# Fitting a nanobody to protocadherin-15

How can one binder cover both exposed hydrocarbon and polar groups that need partners once water is displaced? This site on a cadherin domain of human protocadherin-15 poses that problem, with a leucine-bearing helix lying beside strands and loops that offer backbone groups, amides and charges.

Target sequence: QEEYRPPPVSELATKGTMVGVISAAAINQSIVYSIVSGNEEDTFGINNITGVIYVNGPLDYETRTSYVLRVQADSLEVVLANLRVPSKSNTAKVYIEIQDENNHPPVF

Starting nanobody (VHH): QVQLQESGGGLEQPGGSLRLSCATSGVTLDDSITGWYRQAPGKQRELVATFWSDGRTNYADFVEGRFTISRDNAKNTVYLQMNGLRPEDTAVYYCHALDLRYESSDFDVYWGQGTQVTVSS

Backbone model:
């Protein structure tokens, strides 16, 4: 699965709030997940063994309304040997939209 | 600083048992993927057993139910119980830890010095 589009994430979501889950189910191997791009401020995290993506930093709709994360799945053996190489077959995009909670003062 | 120290290797007869220990420091076992590799002379390292941070365990096919990986979080120690030993199990056994505390982009992998297991032919 090359693309994931979880439901929008509230800008009021706290650290630890689940965003979505990715899975590399095609391989009968122990898999380690990582976020390899699109996450320069560490706004999101990923549970490296479950593939659960979660909020890890502050969200503000007025600052940024969307993120595109590139996530990578590697076999445990590849990670332990320090041989990870991104490819189309072991990466996917996660499109995250931030939900406006209308929490700003009125402006005339 | 993460450190790993193996112990428990030695000489055994075919069919015998050994228990390997890997004392860890500088990492919490709940925050890491830990396990055992082995390397026989002239061969590549091969993964033996893995203990995932969520409690799942995996074994190489050649283990054939003879080895059991476990951990004691209070002692920060990972074990490999080796039963039904065979001459082909002769190798240096290495403990490893993959540190998951770094959130999403980098992995730090640590290795012990190894402990020799020799099974007489």
């Amino acid at each position: 699965q090359e693309e994931y589009r979880p439901p929008p994430v509230s800008e009021l979501a706290t650290k630890g709030t689940m965003v979505g889950v990715i899975s590399a189910a095609a391989i009968n191997q122990s898999i380690v997940y990582s976020i390899v791009s699109g996450n320069e401020e560490d706004t999101f995290g990923i549970n490296n063994i479950t593939g659960v993506i979660y909020v890890n930093g502050p969200l503000d709709y007025e600052t940024r309304t969307s993120y595109v994360l590139r996530v990578q799945a590697d076999s445990l053996e590849v990670v332990l040997a320090n041989l990870r190489v991104p490819s189309k077959s072991n990466t996917a995009k996660v499109y995250i939209e931030i939900q406006d909670e209308n929490n700003h003062p009125p402006v005339f | 600083q993460v450190q790993l120290q193996e112990s428990g290797g030695g000489l055994e007869q075919p069919g015998g048992s050994l228990r390997l220990s890997c004392a860890t420091s500088g990492v919490t076992l709940d925050d890491s993927i830990t396990g055992w590799y082995r390397q026989a002379p002239g061969k590549q390292r091969e993964l033996v057993a893995t203990f995932w941070s969520d409690g799942r365990t995996n074994y190489a096919d050649f283990v054939e139910g003879r080895f059991t990986i476990s951990r004691d979080n209070a002692k920060n120690t990972v074990y490999l119980q080796m039963n039904g030993l065979r001459p082909e199990d002769t190798a240096v056994y290495y403990c490893h830890a993959l540190d998951l505390r770094y959130e999403s982009s980098d992995f730090d992998v640590y290795w012990g010095q190894g402990t020799q297991v020799t099974v007489s032919s």

All structures and binding effects here are computed predictions, not experimental measurements. Numbering is sequential along each chain rather than by antibody convention, and residues are the binder's unless marked as the target's. Each mutant is compared with the parent sequence, the best design so far, and its substitutions are carried forward only where stated.

## I33K/R56K/F107L

Q: Ile33 rests on target Ile49 and Leu76, Arg56 grazes target Ile49, and Phe107 contacts target Val32, Ser34, Asn48, Val79 and Arg84. Is it correct that this mutant outperforms the parent sequence?

A: Incorrect; it is predicted to underperform. No reliable pose emerges, but leucine may cover too little of the ring's broad footprint.

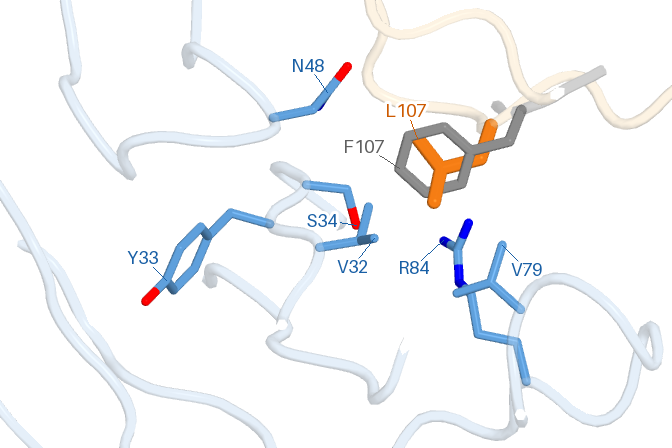
F107L near target Val32, Val79 and Arg84, with the old side chain gray, the new one orange and target residues blue. Dashes in these pictures mark polar contacts in a single prediction; the discussion ignores those that don't recur across predictions.

## S104V/V109Y

Q: Ser104 shares a backbone hydrogen bond with target Ile35, and Val109 touches target Leu80. Does this pair improve binding, or is it a liability?

A: It is a predicted liability. The placement is uncertain, though either larger side chain could crowd the interface.

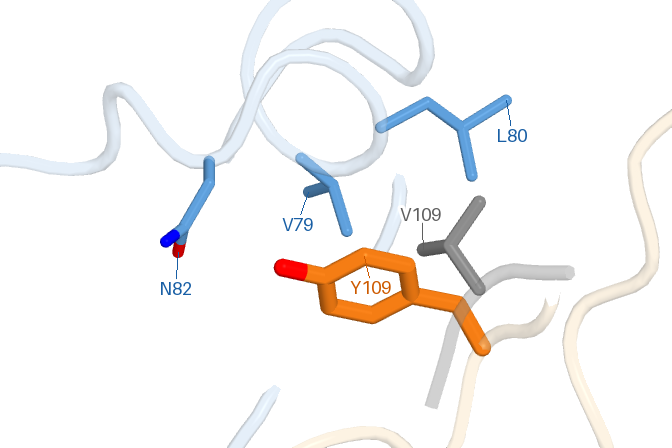
V109Y beside target Val79, Leu80 and Asn82.

## S53M/H96R/S104Y

Q: Ser53 brushes target Ile49, His96 meets target Leu80, and Ser104 bonds to target Ile35. True or false: these substitutions cost some binding?

A: True, predicted binding is lost, and the complex is poorly defined. A charge beside leucine, or a large ring at 104, may be responsible.

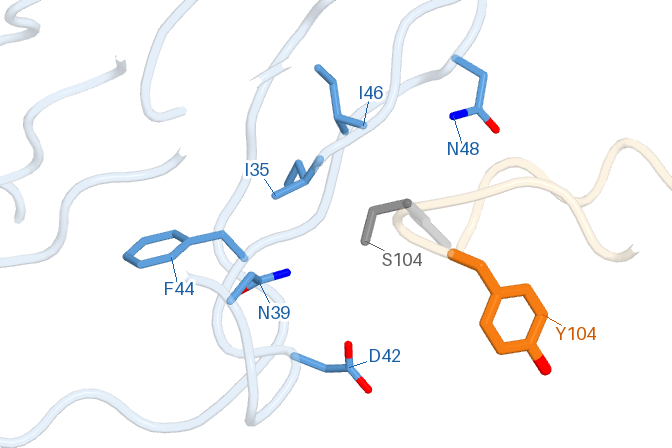
S104Y among target Ile35, Phe44 and Ile46.

## D54Y/R56K

Q: In CDR2, Asp54 lies against target Ile49, which Arg56 only skims. What is the predicted binding consequence?

A: Decline. Without a dependable pose, contacts cannot explain it.

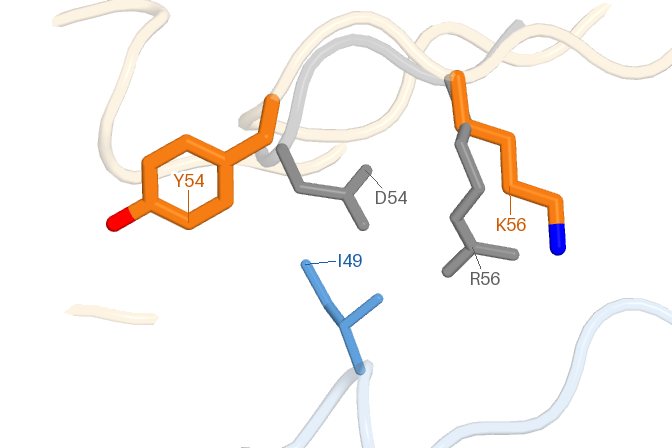
D54Y/R56K beside target Ile49.

## I33L/S105D

Q: Ile33 in CDR1 contacts target Ile49 and Leu76, while Ser105's backbone hydrogen-bonds to target Arg84. How does this mutant fare against the parent sequence?

A: It fares worse in the model, with no settled pose. Evidently, keeping 33 hydrophobic and placing an acid near arginine does not guarantee a fit.

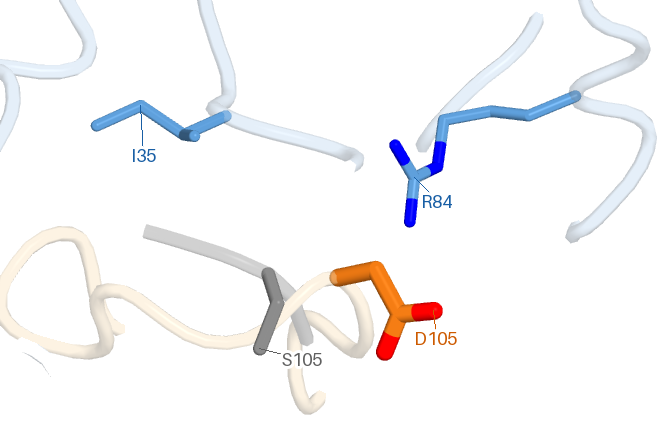
S105D laid onto the parent's pose, with target Ile35 and Arg84.

## D54V/Y102R

Q: Asp54 sits against target Ile49, and Tyr102 just reaches target Asn48. Do these substitutions weaken binding?

A: Yes, they are predicted to. The geometry is too uncertain to say why.

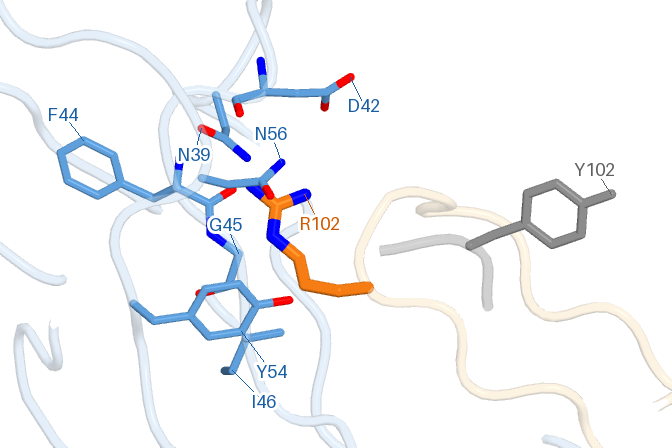
Y102R laid onto the parent's pose, near target Asp42, Tyr54 and Asn56.

## H96Y/Y102E

Q: In CDR3, His96 leans on target Leu80, and Tyr102 grazes target Asn48. Is it correct that this mutant outperforms the parent sequence?

A: Correct; it is predicted to bind better and becomes the parent sequence. Tyr96 still meets target Leu80, while Glu102 has no steady partner. The larger ring may cover the leucine better, but neither substitution is tested alone.

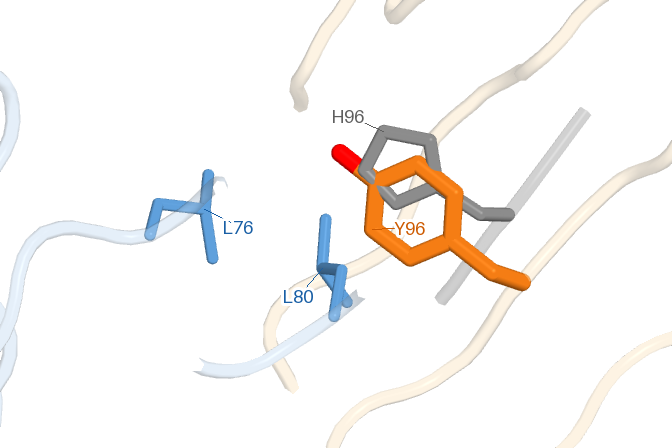
H96Y beside target Leu76 and Leu80.

## D54P/S105K

Q: Asp54 contacts target Ile49, and Ser105 now brushes target Ile35. Is this pair an improvement or a liability?

A: A liability, by prediction, with no trustworthy pose. Proline could distort CDR2, and lysine could be repelled by target Arg84.

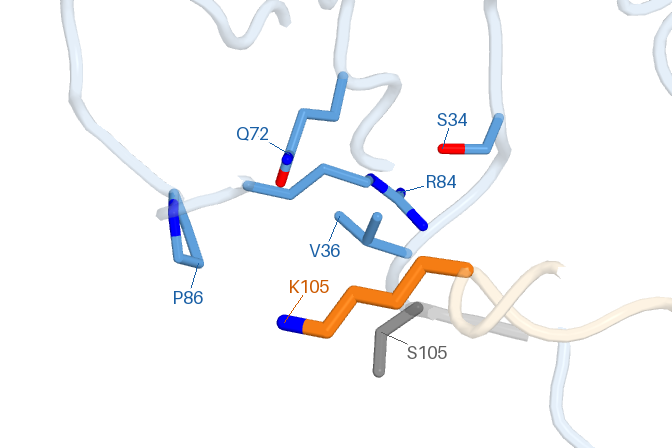
S105K near target Ser34, Gln72 and Arg84.

## D106N/V109D

Q: Asp106 forms a salt bridge with target Arg84, and Val109 rests on target Leu80. True or false: this mutant loses binding?

A: True, and the predicted loss is large. The pose is unresolved, but the chemistry suggests two penalties: asparagine cannot keep the salt bridge, and aspartate puts a charge against hydrocarbon.

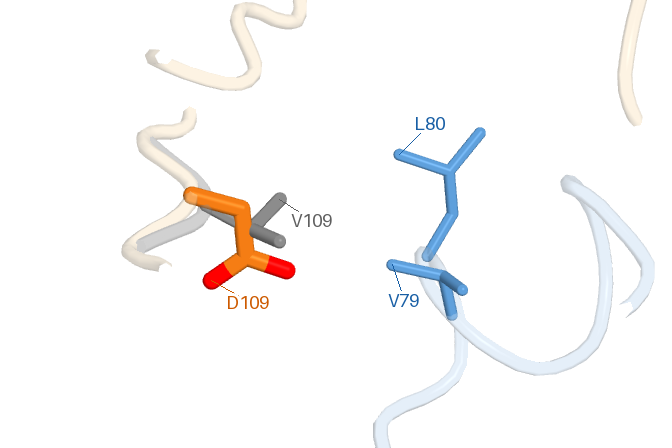
V109D laid onto the parent's pose, with target Val79 and Leu80.

## L98V/S104G

Q: Leu98 touches target Val32 and Val79, while Ser104 now lacks a steady contact. What verdict describes the predicted effect on binding?

A: Improvement. Both substitutions are carried forward. Val98 keeps target Val79, Gly104 pairs backbones with target Ile35, and Glu103 does likewise with target Ile46, despite nearing the like charge of target Asp42. Smaller side chains and glycine's flexibility may let CDR3 settle against the strands.

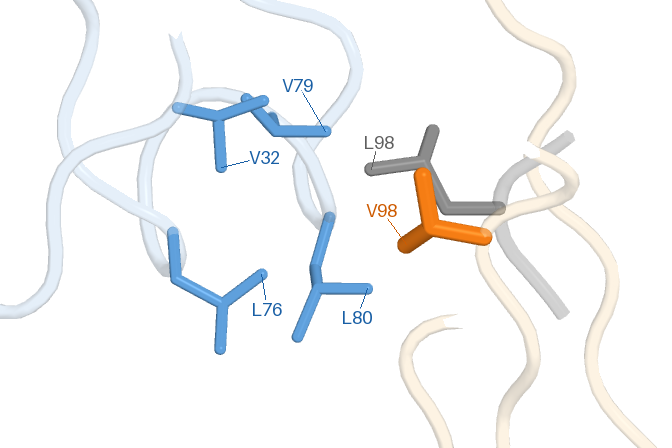
L98V among target Val32, Leu76, Val79 and Leu80.

## I33R/D54L

Q: Ile33 and Asp54 both contact target Ile49, and Ile33 also reaches target Leu76. How does this mutant fare?

A: It fares far worse in the model and cannot be placed reliably. Arginine probably suits this nonpolar patch poorly, although every mutant so far that replaces Asp54 also loses.

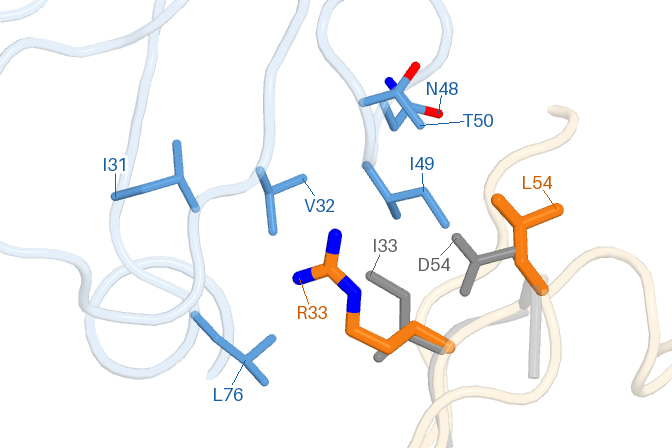
I33R/D54L laid onto the parent's pose, near target Val32, Ile49 and Leu76.

## Y96H/G104S

Q: Tyr96 covers target Leu80, and Gly104 bonds to the backbone of target Ile35. Does restoring the starting residues weaken binding?

A: Yes, predicted binding falls. His96 still touches target Leu80, as Val98 now does, but Ser104 meets target Ile35 without the hydrogen bond. Framework Leu47 loses target Glu77 and Leu80, and Glu103 stops leaning on target Asp42. This suggests that Tyr96, Gly104 or both help seat the wider interface.

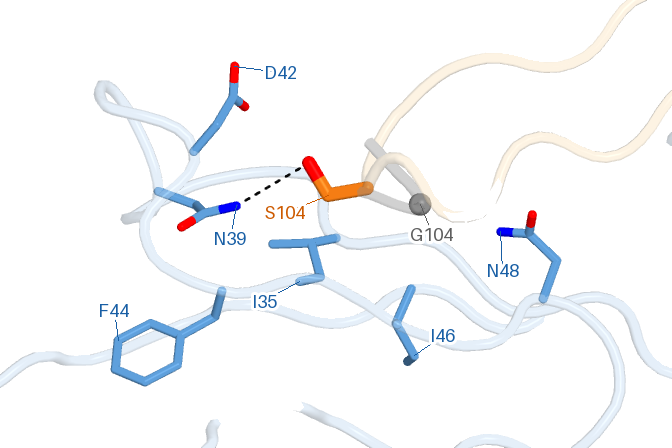
G104S near target Ile35, Asp42 and Ile46.

## T57R/E103S/F107Y

Q: Thr57 has no steady partner, Glu103 lies against target Asp42 and bonds to target Ile46, and Phe107 contacts target Val32, Val79 and Arg84. Is it correct that this mutant outperforms the parent sequence?

A: Incorrect; predicted performance is on par. Arg57 stays unengaged, Ser103 keeps the backbone bond, and Tyr107 keeps the ring's contacts. Removing a like charge and adding a bond from Gly104 to target Asn48 bring no evident net gain.

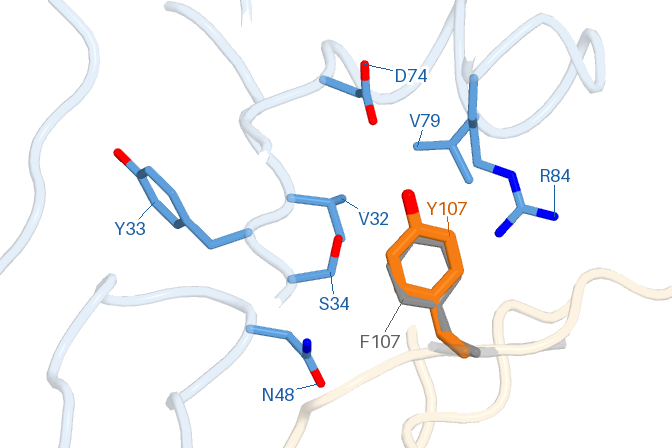
F107Y among target Val32, Val79 and Arg84.

## R101L/G104N/S105F

Q: Arg101 skims target Asn48, Gly104 bonds to target Ile35, and Ser105 brushes target Ser34 and Ile35. Do these substitutions improve binding, or are they a liability?

A: Neither; they are modelled as neutral. Leu101 has no steady contact, and Asn104 and Phe105 only graze the target. Backbone bonds to target Ile35, Ile46 and Tyr54 disappear, perhaps partly offset by a new bond from Arg56 to target Ile49.

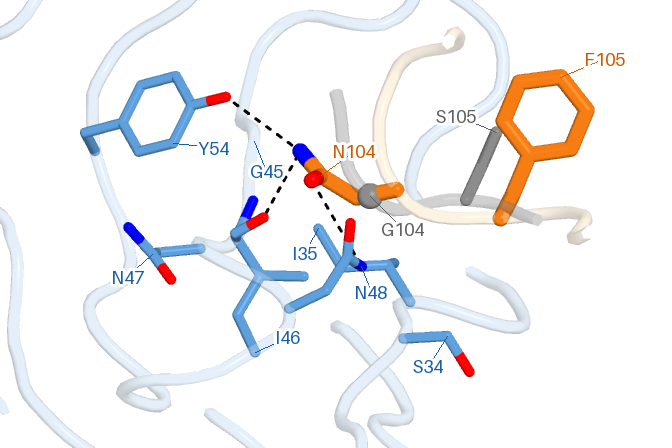
G104N/S105F near target Ser34, Ile35 and Ile46.

## R56Y/E103S

Q: Arg56 just reaches target Ile49, while Glu103 abuts target Asp42 and bonds to target Ile46. True or false: this pair costs binding?

A: False; predicted binding is retained. Tyr56 finds no steady partner, and Leu100 replaces Asp54 against target Ile49. Ser103 keeps the bond to target Ile46, presumably because it needs only backbone atoms.

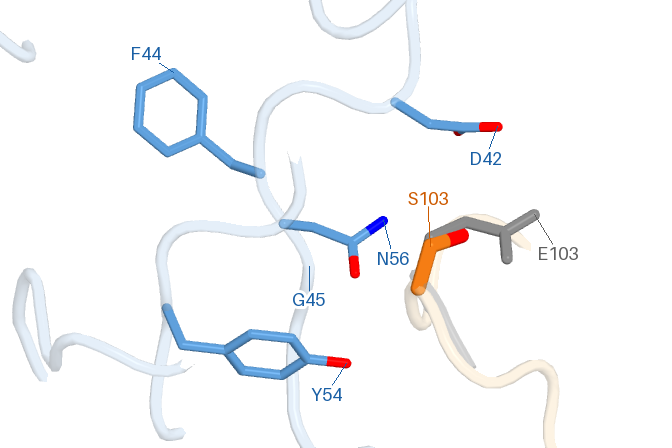
E103S near target Asp42, Tyr54 and Asn56.

## W52F/L100Q/F107Y

Q: Trp52 spans target Ser30, Val32, Ile49 and Leu76, Leu100 touches target Asn48, and Phe107 contacts target Val32, Val79 and Arg84. What is the predicted consequence?

A: Improvement. All three enter the parent sequence. Phe52 keeps target Ser30 and Ile49, Gln100 adds a hydrogen bond to the backbone of target Ile46, and Tyr107 adds one to target Arg84 while reaching target Ser34 and Asn48. Elsewhere, Tyr96 gains target Leu76, and the backbones of Glu103 and Gly104 bond to target Asn56 and Ile46, respectively. Better polar pairing probably helps, though F107Y also appears in a neutral mutant and cannot take the credit alone.

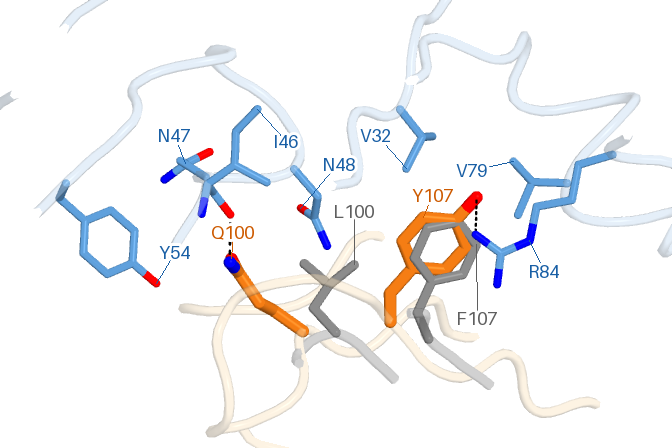
F107Y/L100Q with target Ile46, Asn48 and Arg84.

## T50F/N58D

Q: In CDR2, Thr50 rests on target Leu76, and Asn58 hydrogen-bonds to target Ser30. How does this mutant fare?

A: It is predicted to fare worse. Phe50 reaches only the same leucine, and Asp58 loses the bond. The added bulk seemingly fails to repay the missing polar contact.

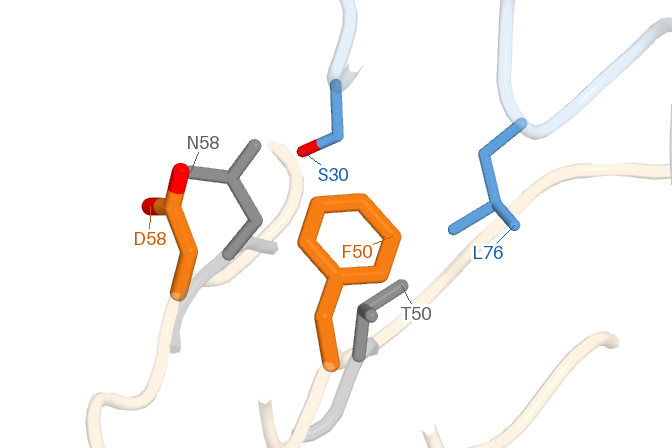
T50F/N58D beside target Ser30 and Leu76.

## V98N/Y107F

Q: Val98 lightly touches target Leu76, Val79 and Leu80, while Tyr107 covers a broad patch and bonds to target Arg84. Does this pair weaken binding?

A: Yes, predicted binding drops sharply, leaving no clear pose. Phenylalanine lacks the bonding hydroxyl but serves in earlier parents, so a polar amide facing the hydrophobic helix may be the greater problem.

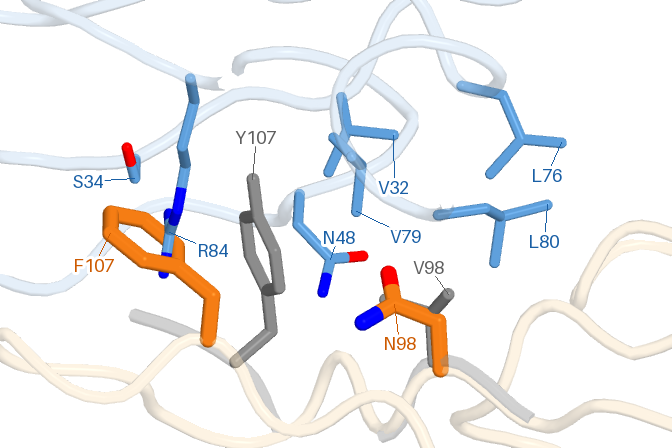
V98N/Y107F laid onto the parent's pose, with target Leu76, Val79, Leu80 and Arg84.

## D99E/E103S

Q: Asp99 has no steady contact, while Glu103 lies against target Asp42 and bonds through its backbone to target Asn56. Is it correct that this mutant outperforms the parent sequence?

A: Correct; it is predicted to bind better, and both substitutions stay. Glu99 remains unengaged, Ser103 keeps both contacts, and Asp54 regains target Ile49. Removing an acid near target Asp42 could help, but two earlier mutants with E103S are neutral, so the contacts do not fully explain the gain.

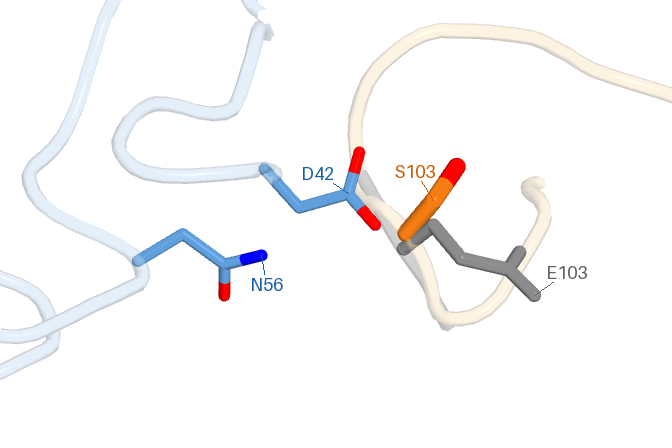
E103S beside target Asp42 and Asn56.

## What this target wants from a binder

The best design carries W52F/H96Y/L98V/D99E/L100Q/Y102E/E103S/S104G/F107Y and is predicted to bind far better than the starting nanobody.

Final sequence: QVQLQESGGGLEQPGGSLRLSCATSGVTLDDSITGWYRQAPGKQRELVATFFSDGRTNYADFVEGRFTISRDNAKNTVYLQMNGLRPEDTAVYYCYAVEQRESGSDYDVYWGQGTQVTVSS

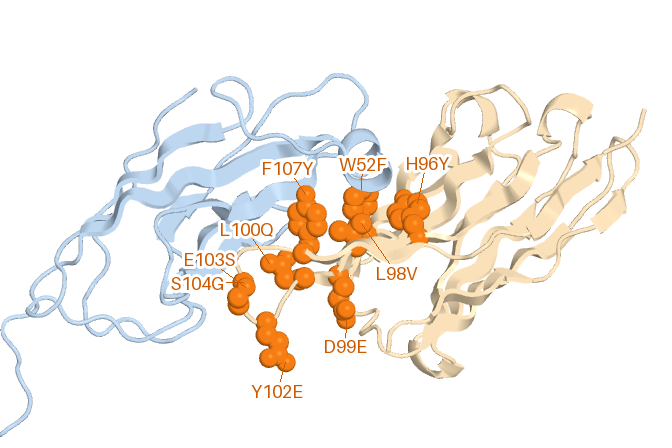
The final complex, with the target pale blue, the binder pale orange and side chains that differ from the start as orange spheres.

The predictions favor uncharged, largely hydrophobic cover for target Leu76 and Leu80, supplied by Tyr96, Thr50 and framework Leu47 and Trp111. Around target Ile49 they favor Ile33, an aromatic ring at 52 and the original Asp54, with Asn58 bonding to target Ser30 nearby.

Along the strands, they favor a CDR3 rich in hydrogen bonds. The amide-bearing Gln100 engages target Ile46 and Asn48, while the small Ser103, Gly104 and Ser105 offer their backbones to target Asn56, Ile46 and Ile35. Target Arg84 is best served by an acid at 106 and tyrosine at 107, whose ring also covers target Val32 and Val79.

The predictions disfavor mutants that put charge at 33, 96 or 109, an amide at 98, or valine or tyrosine at 104, and those that give up Asp54, Asn58, Asp106 or the ring at 107. Because every mutant combines substitutions, each single-position preference remains an inference.